The target is a DUF2141 domain-containing protein from Flavobacteriaceae. Its site lies mainly on beta strands, where a binder can pair with exposed backbone and reach a mixture of hydrophobic and charged side chains. Everything said here about structure and binding comes from computational prediction, with nothing measured.

Target sequence: MKKIFKVFACLFLFTAIVNAQQISQKSCSAVCLNRTIQLDGSSDKETITVDVSEDTGKMHLNINSKVESGYLTVELYDPKGNKKGNFSIESQSNSSKTKEQVCGQMQKYIEDPIKGKWSVVLVPKKVVGDVSICTSLYDE

Starting design, a 64-residue minibinder: GERTEYFLESRIRVEGGRAKFTATLIKEGDRTRFRLEREIEAKEPNPEIERAFERFLRAFRALL

The binder's first strand runs antiparallel to a target strand, its Y6, L8, S10, I12 and V14 making backbone hydrogen bonds with target Q107, Q105, C103, Q101 and K99, respectively. Each mutant is made from the running best, initially this design, and compared with it. Substitutions always refer to the binder.

Predicted affinity following R13E/F21A turns out lower. Binder R13 lies against target T98 and forms a salt bridge with target E100, whereas glutamate keeps no stable contact, and the binder sits differently. Repulsion from E100 is a plausible cause. However, F21A, which has no lasting target contact before or after, strips a large ring from the second strand and may weaken the fold.

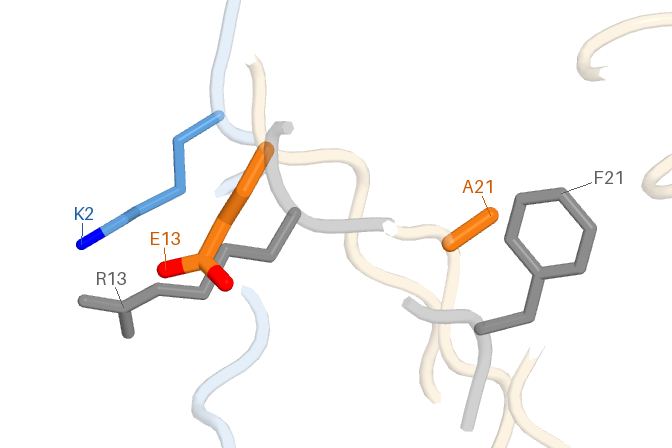
R13E/F21A near target K2, with the earlier binder overlaid on the new pose; old side chains are gray, new ones orange and target residues blue. Dashes in these pictures mark polar contacts in a single prediction; only those that persist from model to model count as bonds in the text.

With S10G/R11I, the binder is predicted to hold the target far less firmly. Binder S10 pairs with target C103, while R11 bonds to the backbone of target E90, rests on V102 and bridges to E100. The mutant cannot be placed reliably. Glycine probably loosens the strand, and isoleucine cannot supply arginine's polar bonds, but their effects are not separable here.

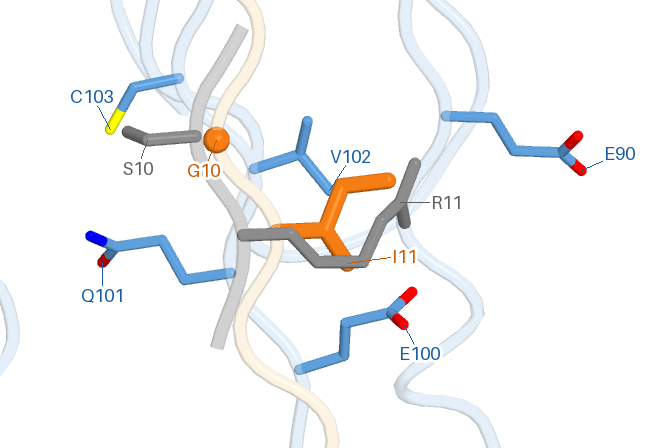
S10G/R11I overlaid on the earlier pose, beside target E90 and E100 through C103.

The F7I/G16L/E54Q mutant's affinity is estimated to be far lower than that of the running best. Binder F7 nestles against target F87, G104, Q105 and M106, while G16 in a loop and E54 in the helix only graze target K97 and L11, respectively. No dependable pose emerges afterward. Lost ring packing or a loop deprived of its flexible glycine could each contribute.

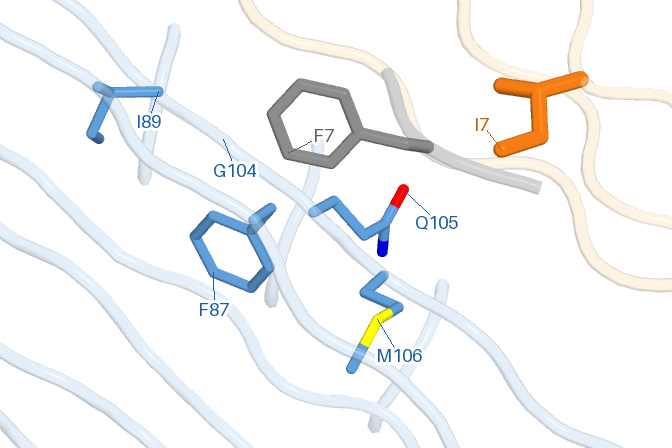
F7I overlaid on the earlier pose, among target F87, I89 and G104 through M106.

T4L appears, in the prediction, to improve binding to the target. The threonine, early in the first strand, only brushes target Q107, K108 and Y109, and the leucine makes no stable contact. The pose shifts, costing binder E5 its salt bridge with target K108 and binder E50 its packing against target F8. These contacts do not explain the gain. T4L is carried forward.

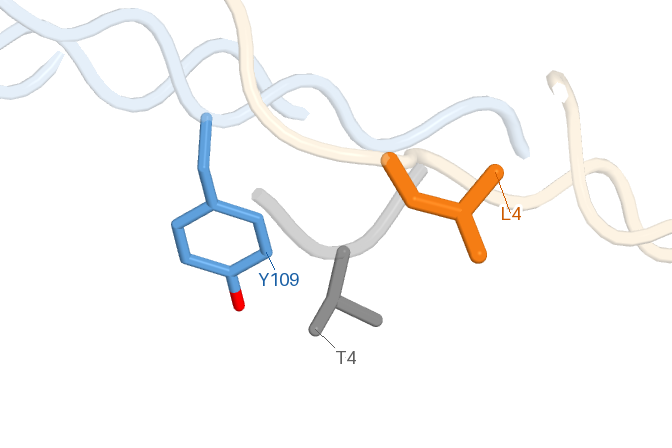
T4L beside target Y109.

Computed affinity following L4T/R35K/E39D turns out lower. Unlike leucine, the restored threonine hydrogen-bonds to target K108, and in the shifted pose binder R61 bonds to target Q105. Positions 35 and 39, on the binder's third strand, have no steady contact in either form. The decline fits the undoing of T4L, though the other substitutions may share in it. Added hydrogen bonds do not guarantee a better design.

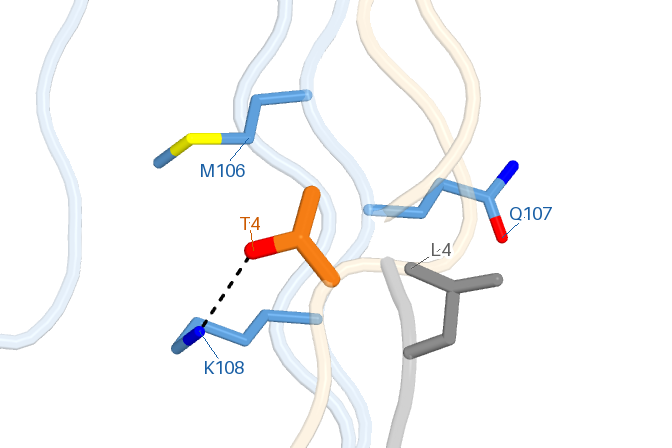
L4T beside target M106, Q107 and K108.

With R11K/N46Q, the binder is expected to hold the target less firmly. Lysine preserves the charge of R11 but none of its contacts with target E90, E100 and V102, suggesting that arginine's reach and forked hydrogen-bonding group matter in this arrangement. Binder loop position 46 stays uninvolved with the target. The pose shifts, bringing binder T32 onto target K108 and binder L36 onto target I89, evidently without making up the loss.

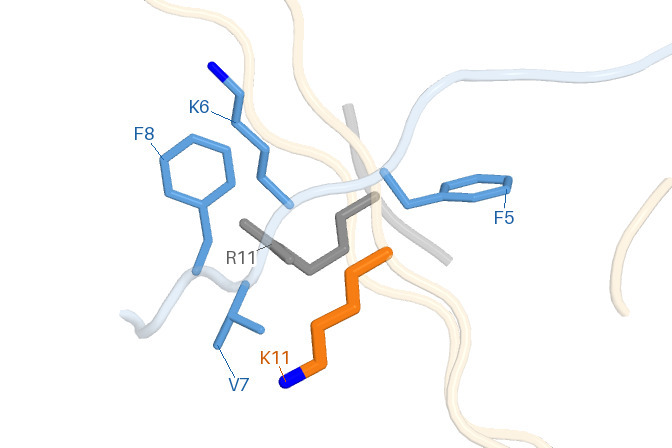
R11K near target F5 through F8, with the earlier binder overlaid on the new pose.

The E9N mutant's affinity is estimated to be lower than that of the running best. Binder E9 leans on target I89 and V102, but asparagine only skims these and C103 as the pose shifts. Although charged at its tip, glutamate has a hydrocarbon stem that can cover hydrophobic neighbors, and the shorter asparagine probably does this less well.

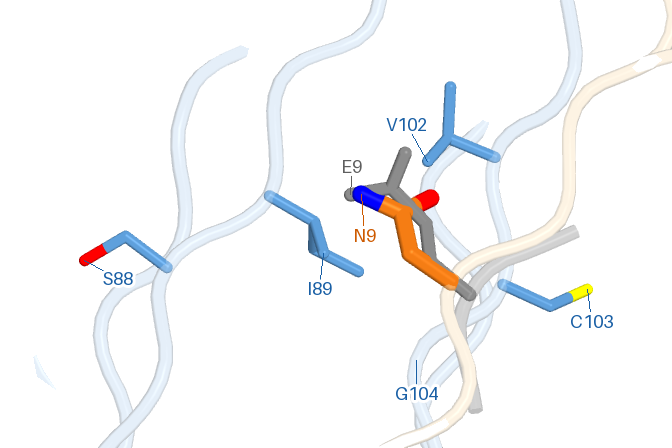
E9N among target S88, I89 and V102 through G104.

T32I/R35K/R61E appears to impair modelled binding. Neither the two third-strand positions nor helix position 61 holds a target contact before or after. The pose shifts and binder E5 regains its salt bridge with target K108, so the contacts leave the decline unexplained.

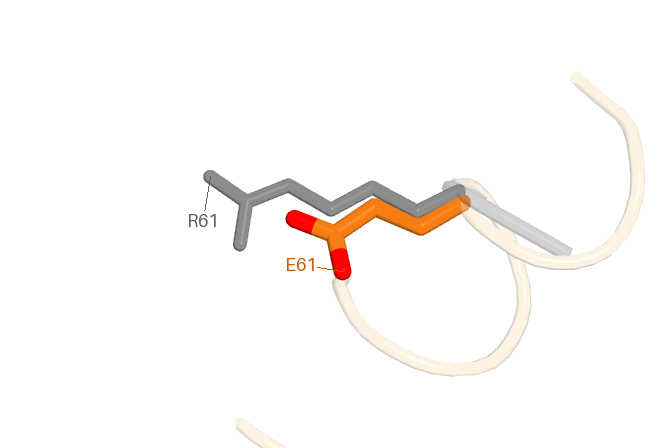
R61E, with the earlier binder overlaid on the new pose and no target residue close enough to draw.

Predicted affinity following F7L/I12R turns out far lower. Both residues belong to the pairing strand, F7 covering the patch around target F87 and M106, and I12 joining backbones with target Q101. The mutant has no trustworthy pose. Leucine may fill the ring's space poorly, or arginine may disrupt packing around the strand.

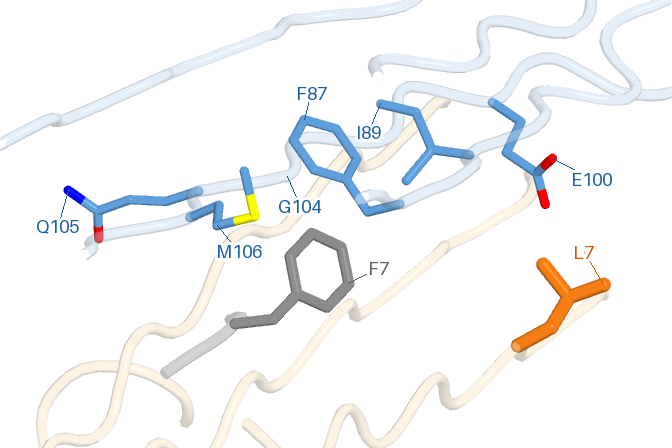
F7L overlaid on the earlier pose, near target F87, I89, E100 and G104 through M106.

With V14P, the binder is predicted to hold the target far less firmly. Binder V14 pairs with the backbone of target K99, and with proline no convincing complex forms. Proline lacks an amide hydrogen and its ring restricts the backbone, so this lone substitution probably breaks the strand pairing.

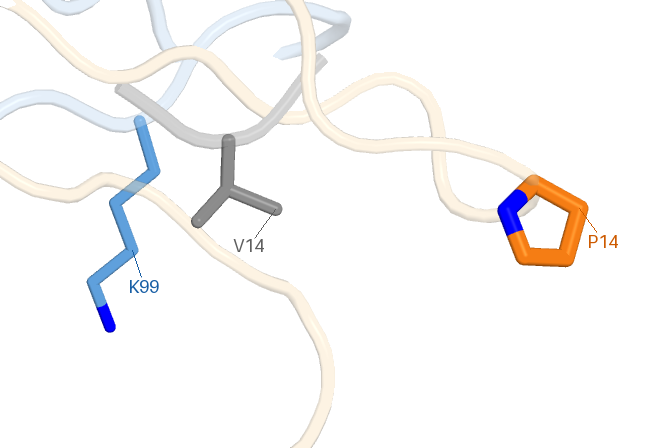
V14P overlaid on the earlier pose, beside target K99.

The E9V/I12L mutant's affinity is estimated to be close to that of the running best, which stays in place. Leucine retains the backbone bond to target Q101, while valine trades packing against target I89 and V102 for a light touch on V102 and C103. In the shifted pose, binder P45 meets target K99 and binder R61 bonds to target Q105. These gains, or valine's preference for strands, may offset a loss of packing like that seen with E9N.

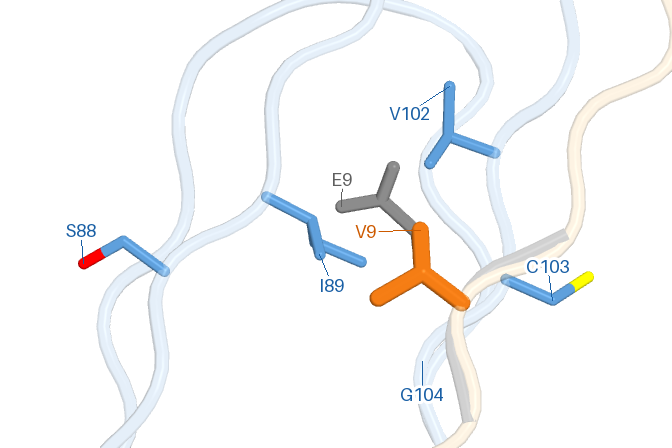
E9V among target S88, I89 and V102 through G104.

E9K/I12L/R13P appears to impair predicted binding severely. The original residues pack against target I89 and V102, pair with Q101 and bridge to E100, respectively, but the mutant's placement is too uncertain to assign contacts. Since I12L is tolerated alongside E9V, suspicion falls on another proline in the pairing strand, although the charge reversal at binder position 9 may also hurt.

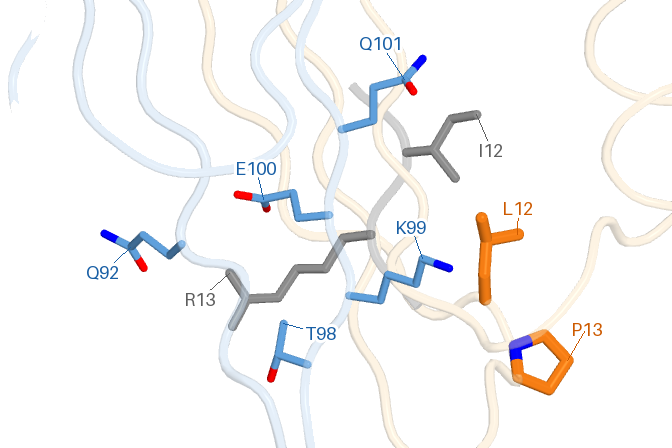
I12L/R13P overlaid on the earlier pose, near target Q92 and T98 through Q101.

Computed affinity following F34Y/R38Q turns out higher. These third-strand substitutions add a hydroxyl and remove a positive charge, at positions with no lasting target contact before or after. The pose shifts and binder L4 gains a backbone hydrogen bond to target Q107. The benefit is probably indirect and cannot be assigned to either substitution alone. Both join T4L in the running best.

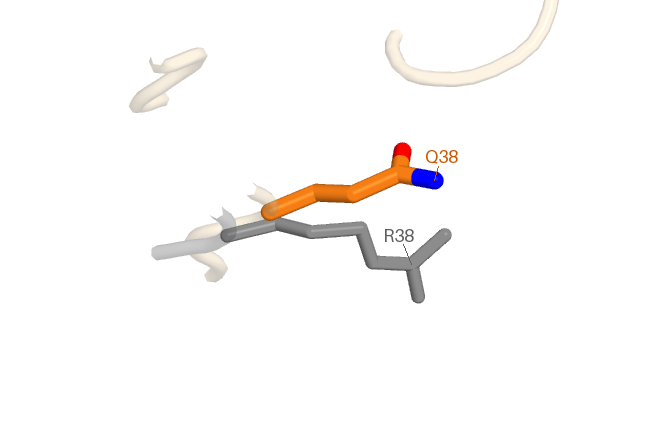
R38Q, with no target residue close enough to draw.

With T22V, the binder is expected to hold the target less firmly. Valine swaps a hydroxyl for a methyl on the second strand, where neither residue engages the target. The shifted pose brings binder I12 against target F8 and binder R13 against target E100, which offers no clear reason for the loss.

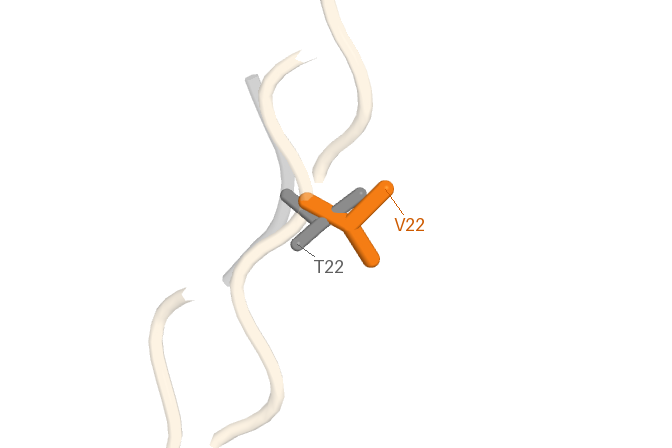
T22V, with the earlier binder overlaid on the new pose and no target residue within drawing distance.

The L4T/F7K/K20V mutant's affinity is estimated to be far higher than that of the running best. Where L4 offers a backbone bond to target Q107, threonine packs against target M106 and K108 and hydrogen-bonds to K108. Binder position 7 gives up ring packing on target F87, G104 and Q105 and, as lysine, pairs with the backbone of Q105. Position 20, on the binder's second strand, remains without steady contact.

The pose is different, with the pairing moved by one residue relative to the start. Binder E5, K7, E9, R11 and R13 now partner target Q107, Q105, C103, Q101 and K99, and binder Y6 takes over target F87 and M106. Because side chains alternate sides along a strand, this new register plausibly turns the lysine away from the hydrophobic patch. It may also explain why threonine now suits binder position 4. No substitution can be credited alone, and all three are carried forward.

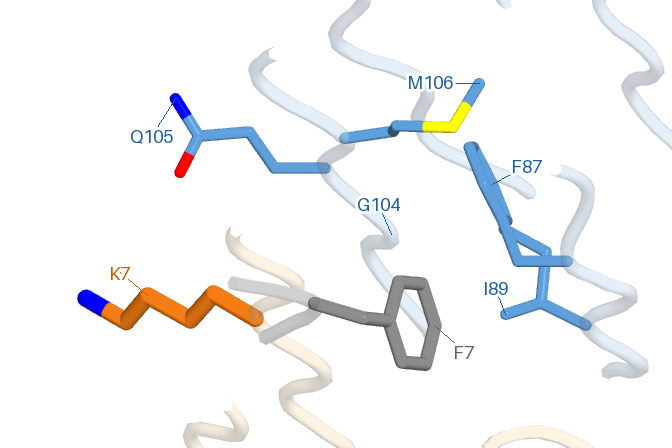
F7K with target F87, I89 and G104 through M106.

R3E/Y6F appears to have essentially no effect on predicted binding and is not kept. Binder position 3 retains its backbone pairing and packing with target Y109 despite the reversed charge. Phenylalanine loses tyrosine's hydrogen bond to the backbone of target N86 but still covers F87 and M106, and binder E5 slips off the side of target Y109. The ring seems to matter more than its hydroxyl.

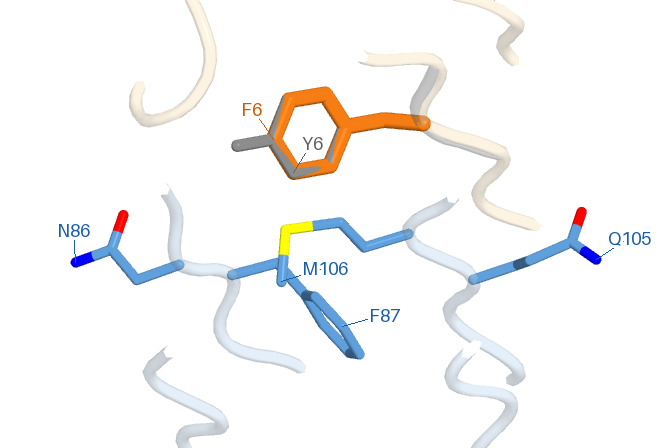
Y6F near target N86, F87, Q105 and M106, with the earlier binder overlaid on the new pose.

Modelled affinity following A52I turns out far lower. In the binder's helix, A52 just reaches target E100, whereas isoleucine has no stable contact and the binder adopts another pose. The bulky, branched side chain may not fit where the helix approaches the target, and it also favors helices less than alanine does.

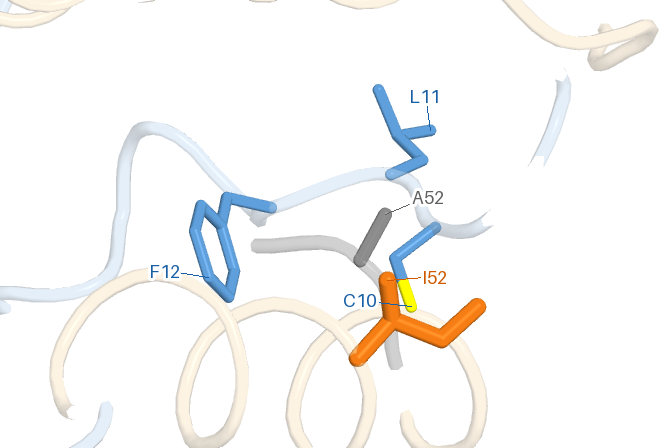
A52I near target C10, L11 and F12, with the earlier binder overlaid on the new pose.

With G1K/L63R, the binder is predicted to hold the target far less firmly. Binder G1 pairs with the backbone of target E111, and L63, near the helix's end, rests against target F87. Both contacts vanish and the pose changes. Arginine is probably a poor replacement at that hydrophobic patch, though G1K may contribute too.

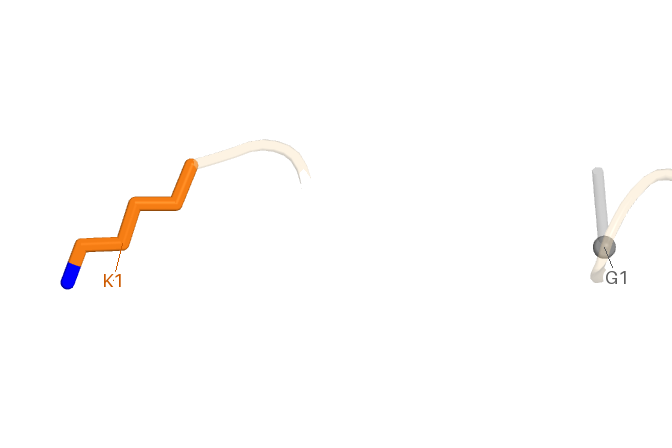
G1K, with the earlier binder overlaid on the new pose and no target residue near enough to show.

The best design overall carries F7K/K20V/F34Y/R38Q, with position 4 back at threonine. Its modelled interface is confident, and it is predicted to bind far better than the start.

Final sequence: GERTEYKLESRIRVEGGRAVFTATLIKEGDRTRYRLEQEIEAKEPNPEIERAFERFLRAFRALL

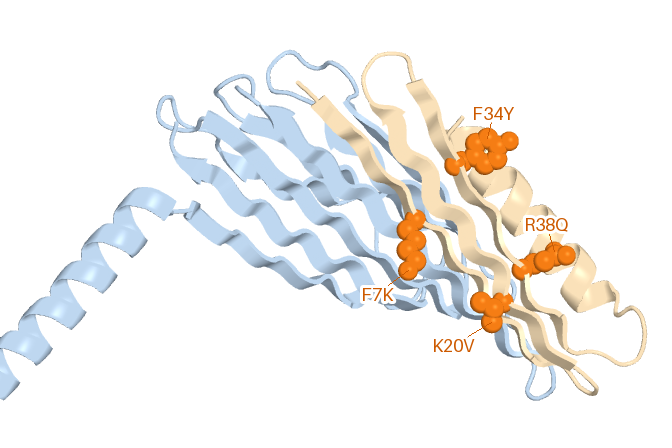
The whole final complex, with the target pale blue, the binder pale orange and side chains that differ from the start as orange spheres.

For this target, the predictions favor long, unbroken backbone pairing, with the binder's odd positions from G1 to E15 running along target E111 to K97. In that register they favor threonine at binder position 4 against target M106 and K108, and an aromatic ring at position 6 over target F87 and M106, with the hydrophobic binder L63 also covering F87. Lysine suits binder position 7, and charge seems to matter little at position 3. Complementary charges line the interface, although none is tested by substitution: binder E2 meets target K84 and K108, binder E15 meets target K97, and binder R55 meets target E100.

The predictions argue against proline in the pairing strand, bulk in place of the small binder A52, and probably charge in place of binder L63. They also favor keeping the binder's V20, T22, Y34 and Q38 as a set, since even residues without steady target contact can change how the binder sits.